Engineer: How does a nanobody grip a surface that mixes greasy side chains, charged groups and exposed loop backbone? The target is the 13 kDa ribonucleoprotein-associated protein.

Target sequence: MSAQPNPKAFPLANAQLTNQILDLIQQAQHYKQLKKGANEATKTLNRGICEFIVMTADVEPIEIVLHLPLLCEDKNVPYVFLPSKTALGRACGVSRPVIAASVTTNEARELNAQIQAVKNEIEKLLI

Starting nanobody: EVQLVESGGGLVQAGGSLRLSCVASGIDVSTRKLAWYRQPPGNERDWVATIKGDTLKYADSVKGRFTVSRDNAKNTLYLQMNSLEPEDTATYYCWDFRDRIWGQGTLVTVSS

The predicted pose of the binder on its target:
């Protein structure tokens, strides 16, 4: 019964981590620490303001986001796949699917503890 | 085309040892971040160990028992597994973080 996710969409967050990340993304949108879309995520990585990257495992074709893991590895930025582009879109505050997003640095520091907790959980998957 | 091929799995009694190999083609093992993962029957893949440059990292459950090494001349990544336990039973895979490719896996069965 279990369909396997795309093998290239690794690591895939489990349900608990997915909910934690989606909650943080909603807050990041409120604090203007969120960029949506693969192109905007790429820009944050190149500019050095990206705390971590999320992508979705249900994007077709998956290759349209696969430059992001490469860039994340180059920049030493954590990244993870979430199961649903529809769920990510809702967390980002838009009525369309979102296939990638970037949580960015903010000197205001309200989200720092939550961001660090998520980064630590993602890093356990990527070691 | 990048390809990873694992071998060396088999049946071993608890306390035994095995050495797994991951032969790479299309990449240079010496320059890549590579990892061993394992998938116990009916479960998700679990991280085992990672090599990046000279840095080696191990999951807590295998520290002191498993050793990762590579042979750059043979373009091969190794996993030496000592003091095997039944919970080490799994299909073992190598993973290339850059090209995002898995090998086909090699089955290790540890009987008590």
């Amino acid at each position: 019964m279990s369909a396997q996710p795309n093998p290239k969409a690794f690591p895939l967050a489990n349900a608990q981590l997915t909910n934690q990340i989606l909650d943080l993304i909603q807050q990041a949108q409120h604090y203007k620490q969120l960029k949506k879309g693969a192109n905007e995520a790429t820009k944050t990585l190149n500019r050095g303001i990206c705390e971590f990257i999320v992508m979705t495992a249900d994007v077709e074709p998956i290759e349209i986001v696969l430059h992001l893991p490469l860039l994340c590895e180059d920049k030493n930025v954590p990244y993870v796949f979430l199961p649903s582009k529809t769920a990510l879109g809702r967390a980002c505050g838009v009525s369309r699917p979102v296939i990638a997003a970037s949580v960015t640095t903010n000197e205001a520091r309200e989200l720092n503890a939550q961001i660090q907790a998520v980064k630590n959980e993602i890093e356990k998957l990527l070691i | 085309e990048v390809q990873l091929v694992e071998s060396g799995g088999g049946l071993v009694q608890a306390g035994g040892s095995l050495r797994l190999s991951c032969v790479a083609s299309g990449i240079d093992v010496s320059t890549r971040k590579l990892a061993w993962y394992r998938q116990p029957p009916g479960n998700e893949r679990d991280w085992v160990a990672t090599i990046k440059g000279d840095t080696l990292k191990y999951a807590d459950s295998v520290k002191g028992r498993f050793t990762v090494s590579r042979d750059n001349a043979k373009n091969t990544l190794y996993l030496q597994m000592n003091s095997l336990e039944p919970e080490d039973t799994a299909t073992y895979y190598c993973w290339d973080f850059r090209d995002r490719i898995w090998g086909q896996g090699t089955l290790v069965t540890v009987s008590s």

Analyst: It has to cover nonpolar surface while supplying partners for any polar groups it buries. The structures and binding effects here are computed, not measured. Numbering is sequential along each chain, with no antibody scheme, and each candidate is compared with the reference, the best design so far.

Engineer: The binder's Arg100, in CDR3, hydrogen-bonds to target Tyr79 and the backbone of Lys8 and Phe10, and rests against Lys8 and Pro69. Classify the effect of Arg100 to Lys on binding.

Analyst: Predicted binding is sharply decreased, and no reliable bound pose emerges. Lysine keeps the charge, so arginine's broad guanidinium group, with its several hydrogen-bond donors, probably matters.

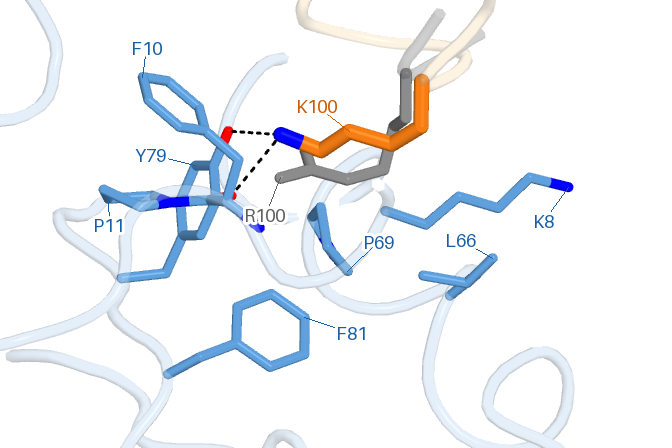
Arg100 to Lys, with the old side chain gray, the new one orange, and target residues including Lys8, Phe10 and Tyr79 blue. These views use one predicted model apiece and draw its polar contacts as dashes; the text goes by what most predictions agree on, which may be fewer bonds.

Engineer: Do Phe97 to Lys, Arg98 to Leu and Arg100 to Gln make a better or worse binder? Alongside Arg100's network, Phe97 grazes target Glu73, Tyr79 and Leu126, and Arg98 leans on target Leu70.

Analyst: A much worse binder, by prediction, with no trustworthy pose. Losing Arg100 could suffice, so the other replacements cannot be judged.

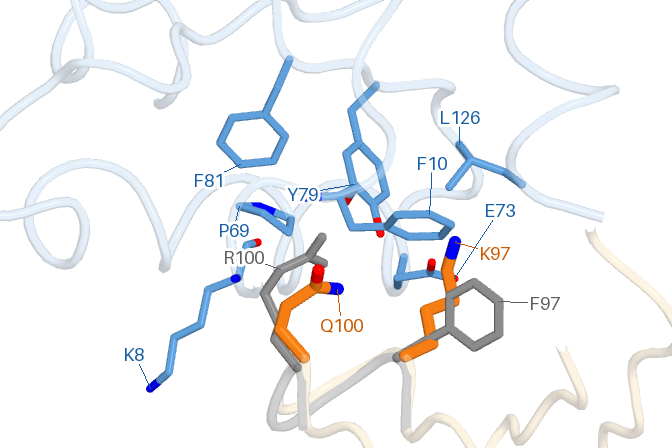
Arg100 to Gln and Phe97 to Lys, overlaid on the reference pose near target Phe10, Glu73 and Tyr79.

Engineer: Which way does affinity move with Phe97 to Asn and Ile101 to Asn? Both are in CDR3, where Phe97 only skims the target and Ile101 makes no lasting contact.

Analyst: Upward in the predictions, so this becomes the reference. Asn97 hydrogen-bonds to target Glu73, while target Lys8 is brushed by Asn101 and bonds to the binder's Asp99 backbone. Binder Lys33 loses its salt bridge to Glu73, and Arg98 its packing on target Leu70. A polar partner plausibly suits Glu73 better than a phenyl ring, though neither replacement is tested alone.

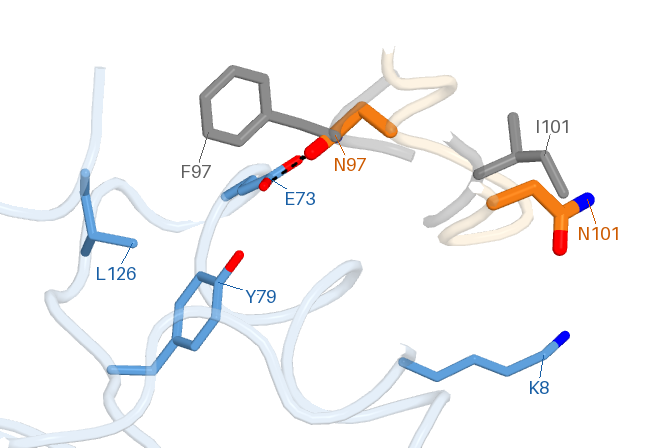
Phe97 to Asn and Ile101 to Asn, with target Lys8, Glu73, Tyr79 and Leu126.

Engineer: Do Trp95 to Phe, Asp99 to Tyr and Arg100 to Lys give better affinity than this reference? Trp95 lies against target Phe10, Asp99 has that backbone bond, and Arg100 now also reaches target Leu66.

Analyst: No, far poorer predicted affinity, without a dependable pose. Lys100 is already damaging alone and may account for it.

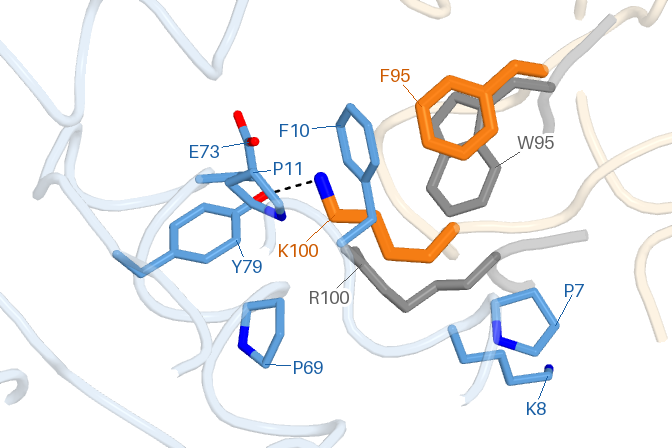
Arg100 to Lys and Trp95 to Phe, near target Pro7, Lys8 and Phe10.

Engineer: Classify Lys33 to Arg, Thr50 to Ser and Arg100 to Lys together. Lys33 in CDR1 bonds to the backbone of target Ile127, Thr50 in CDR2 grazes that residue, and Arg100 holds its usual network.

Analyst: Computed binding is greatly decreased, and the placement is uncertain. Each replacement looks conservative, but the missing Arg100 is again the likely cause.

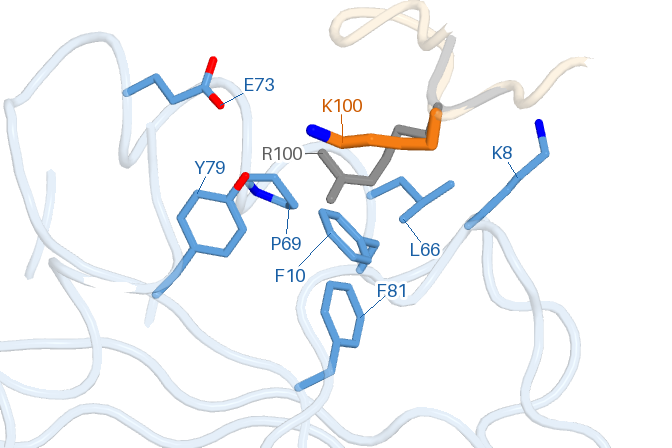
Arg100 to Lys, overlaid on the reference pose beside target Lys8, Phe10 and Tyr79.

Engineer: Is the binder better or worse with just Thr50 to Leu, at that glancing contact with target Ile127?

Analyst: Better, as modelled, and Leu50 is carried forward. It packs against Ile127, the target's C-terminal residue, as binder Lys33 and Tyr37 now do. Asn101 gains a hydrogen bond to target Lys8, while Trp95 loses its packing on target Phe10. Leucine probably completes a nonpolar cradle for the isoleucine.

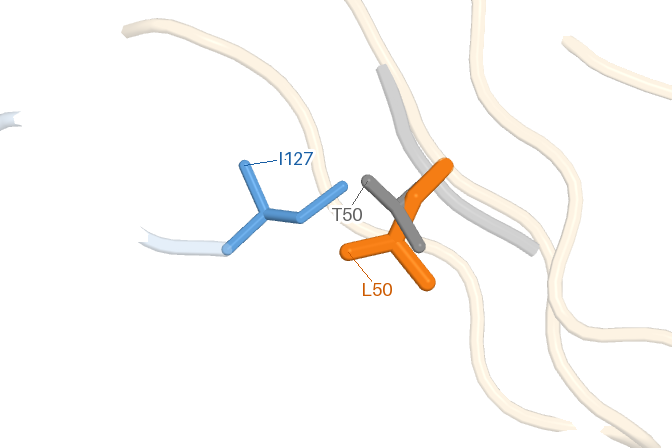
Thr50 to Leu beside target Ile127.

Engineer: Binder Ala35, in CDR1, also lightly touches target Ile127. Where does affinity go with Ala35 to Gly?

Analyst: Steeply downward, by prediction. Gly35 has no steady contact, although Trp95 regains target Phe10. The contacts hardly explain so large a drop; glycine may loosen the local backbone.

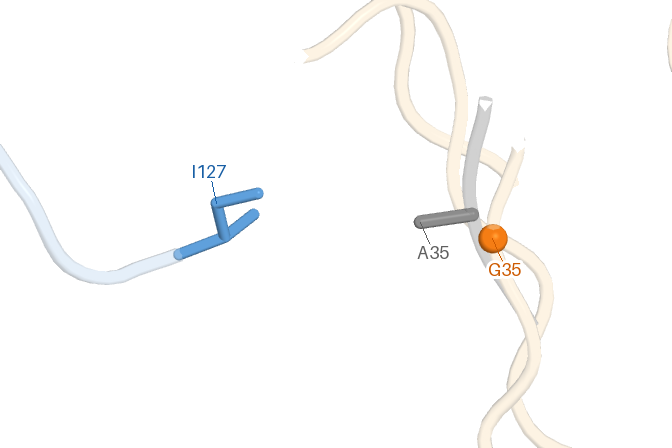
Ala35 to Gly beside target Ile127.

Engineer: Do Lys57 to Ile, Arg100 to Leu and Asn101 to Met improve on the reference? Lys57, in CDR2, has no stable contact, Arg100 grips the target loop at Lys8 and Phe10, and Asn101 bonds to that same Lys8.

Analyst: No, expected affinity is much poorer, with no credible pose. Neither leucine nor methionine can reproduce those side-chain hydrogen bonds, which probably costs the hold on the loop.

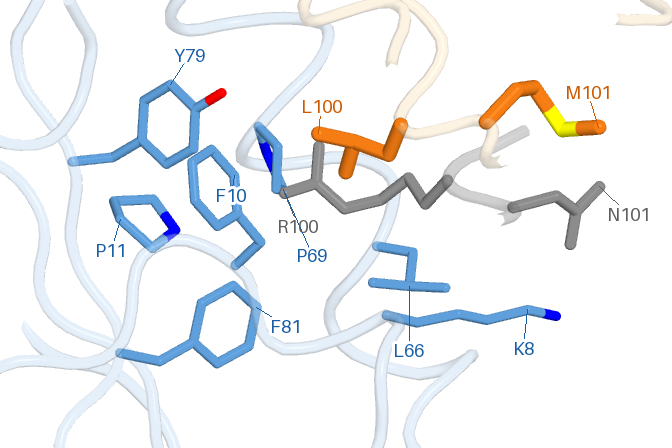
Arg100 to Leu and Asn101 to Met, near target Lys8, Phe10 and Pro69.

Engineer: How would you classify Leu50 to Val, Lys57 to Met and Asn101 to Tyr? Leu50 presses on target Ile127, Lys57 is free, and Asn101 bonds to target Lys8.

Analyst: Predicted binding is strongly decreased, and the pose is unresolved. Valine's shorter reach or the loss of asparagine's bond could be responsible, but the effects cannot be separated.

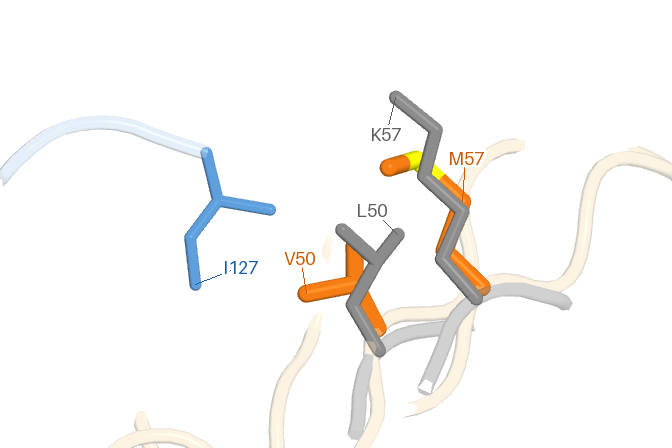
Leu50 to Val and Lys57 to Met, with target Ile127.

Engineer: Better or worse with Lys33 to Arg, Asn97 to Lys and Arg100 to Tyr? The old residues engage the target's Ile127, Glu73 and Lys8 loop, respectively.

Analyst: Far worse in the predictions, with no convincing pose. Lysine could in principle pair with Glu73, but any such benefit is probably swamped by removing Arg100.

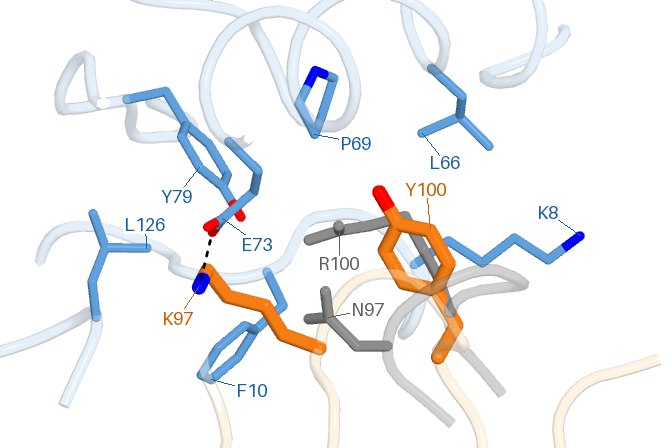
Arg100 to Tyr and Asn97 to Lys, near target Lys8, Phe10 and Glu73.

Engineer: Binder Asp99 bonds to target Lys8 through its own backbone. Which direction does affinity take with Asp99 to Trp?

Analyst: Far downward, as computed, leaving no reliable pose. A backbone bond needs no particular side chain, so the bulky indole may instead disturb the shape of CDR3.

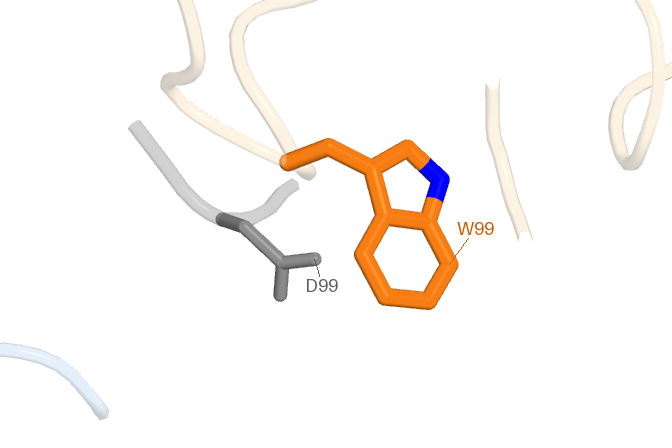
Asp99 to Trp, with no target residue close enough to be drawn.

Engineer: Does Ala35 to Tyr, at that faint contact with target Ile127, give better affinity than the reference?

Analyst: No, about equal predicted affinity, so alanine stays. Tyr35 hydrogen-bonds to target Glu73, Tyr37 bonds to the backbone of target Leu126, and binder Arg45 and Trp95 meet target Phe10. However, Lys33 and Tyr37 stop packing on Ile127, and Asp99 loses its backbone bond. The gains and losses seem to cancel.

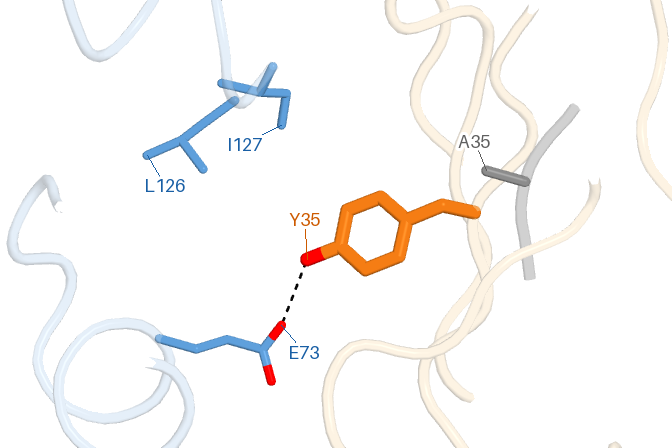
Ala35 to Tyr, with target Glu73, Leu126 and Ile127.

Engineer: Classify Asn97 to Ser, where the binder's asparagine hydrogen-bonds to target Glu73.

Analyst: Modelled binding is severely decreased, with no secure placement. Serine can donate a hydrogen bond too, but may be too short to make this one.

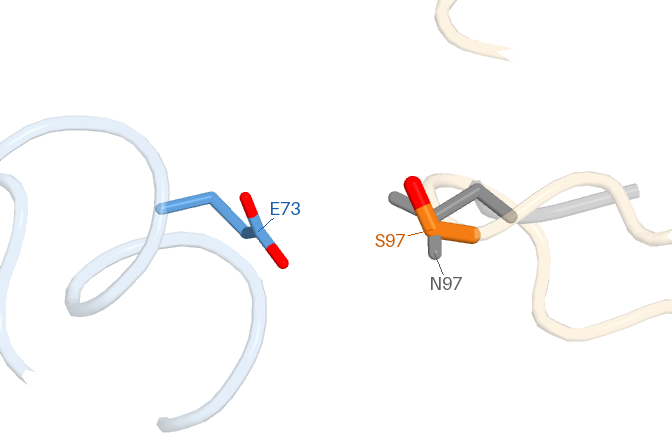
Asn97 to Ser beside target Glu73.

Engineer: Binder Arg98 now only brushes target Leu70. Does Arg98 to Phe make a better or worse binder?

Analyst: A much worse one, by prediction, even though Phe98 packs against Leu70. That contact doesn't explain the result; perhaps this loop position prefers a flexible, polar side chain.

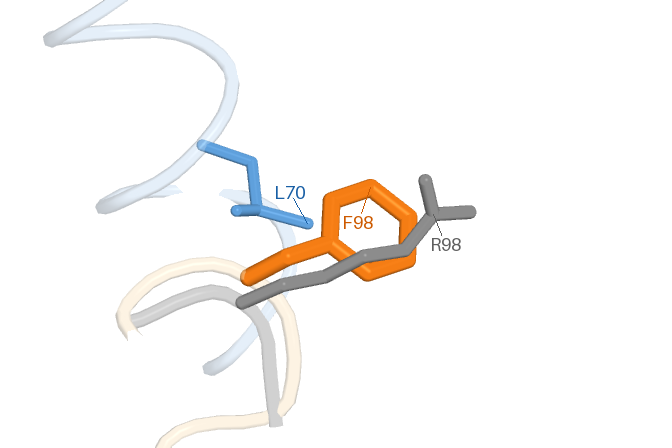
Arg98 to Phe beside target Leu70.

Engineer: Which way does affinity move with Lys57 to Leu and Arg100 to Trp? Lys57 has no regular partner, while Arg100 contacts target Lys8, Phe10, Leu66 and Pro69.

Analyst: Sharply downward in the predictions, and no pose is dependable. Tryptophan offers bulk but only one side-chain donor, probably too little to replace arginine's bonds to the target backbone.

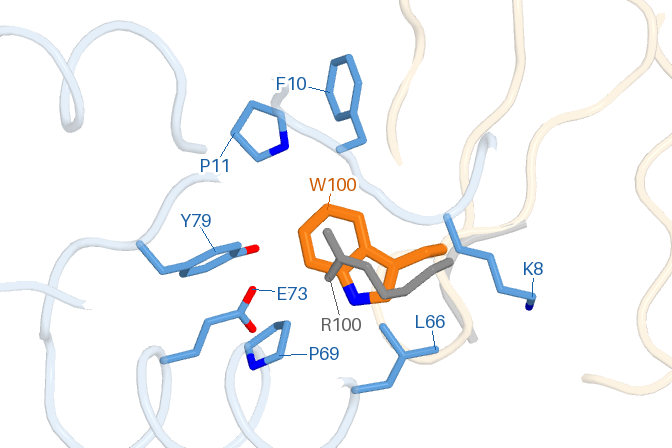
Arg100 to Trp, overlaid on the reference pose near target Lys8, Phe10, Leu66 and Pro69.

Engineer: Do Arg32 to His, Arg98 to Gln and Asp99 to Thr beat the reference on affinity? Arg32, in CDR1, lacks steady contact, Arg98 skims target Leu70, and Asp99's backbone bonds to target Lys8.

Analyst: Yes, predicted affinity is better, and this candidate becomes the reference. The three new residues keep the old contact pattern, but binder Lys33 regains its salt bridge with target Glu73. The benefit may be indirect, through loop shape or local charge, and no single replacement can be credited.

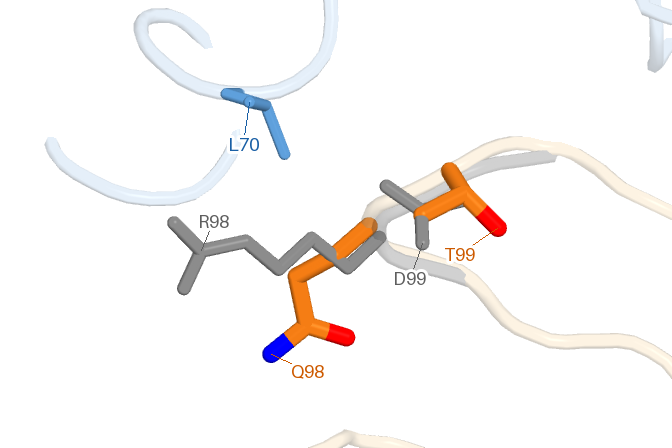
Asp99 to Thr and Arg98 to Gln, with target Leu70.

Engineer: Classify Lys33 to Leu with Leu50 to Tyr. Both old residues pack against target Ile127, and Lys33 also bonds to its backbone and pairs with target Glu73.

Analyst: Predicted binding is decreased. Tyr50 still rests on Ile127, but Leu33 scarcely reaches it, Tyr37 loses its packing there, and Asn101 loses its bond to target Lys8. Removing lysine's polar contacts is a likely cause, though the larger tyrosine may contribute.

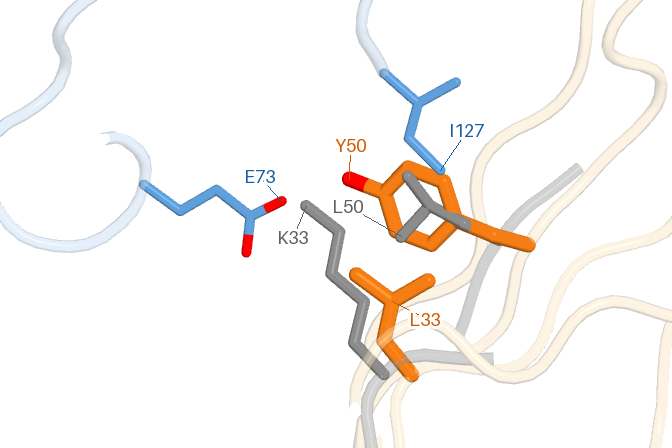
Lys33 to Leu and Leu50 to Tyr, with target Glu73 and Ile127.

Engineer: Which design comes out best overall?

Analyst: The one combining Arg32 to His, Thr50 to Leu, Phe97 to Asn, Arg98 to Gln, Asp99 to Thr and Ile101 to Asn. It is predicted to bind far better than the start, with a confidently modelled interface.

Final sequence: EVQLVESGGGLVQAGGSLRLSCVASGIDVSTHKLAWYRQPPGNERDWVALIKGDTLKYADSVKGRFTVSRDNAKNTLYLQMNSLEPEDTATYYCWDNQTRNWGQGTLVTVSS

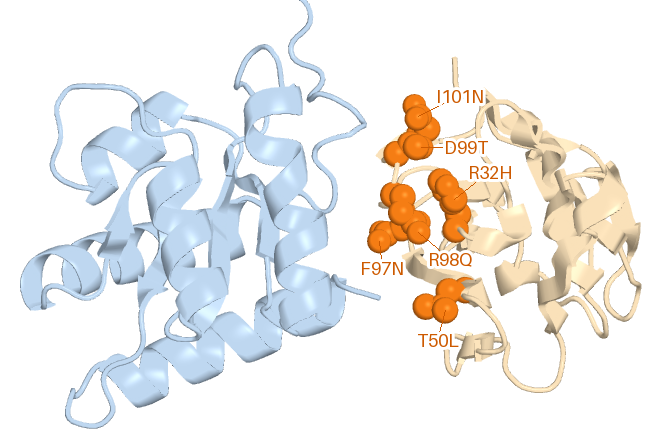
The whole final complex, with the target pale blue, the binder pale orange, and side chains that differ from the start as orange spheres.

Engineer: What does this target want from a binder?

Analyst: The predictions favor three holds. At the target's N-terminal loop, they favor binder Arg100 bonding to the backbone of Lys8 and Phe10. Asn101 and the Thr99 backbone add bonds to target Lys8, and framework Trp102 covers target Pro7 and Phe10. At target Glu73, they favor polar partners, the amide of Asn97 and the charge of Lys33. Around target Ile127, they favor a nonpolar cradle of binder Leu50, framework Tyr37 and Trp47, and the Lys33 side chain.

They disfavor every candidate lacking Arg100, even with the charge preserved. They also argue against glycine at binder position 35, serine at 97, phenylalanine at 98 and tryptophan at 99. On this evidence, add hydrophobic surface beside the target's terminal isoleucine, and keep binder positions 97 to 101 polar.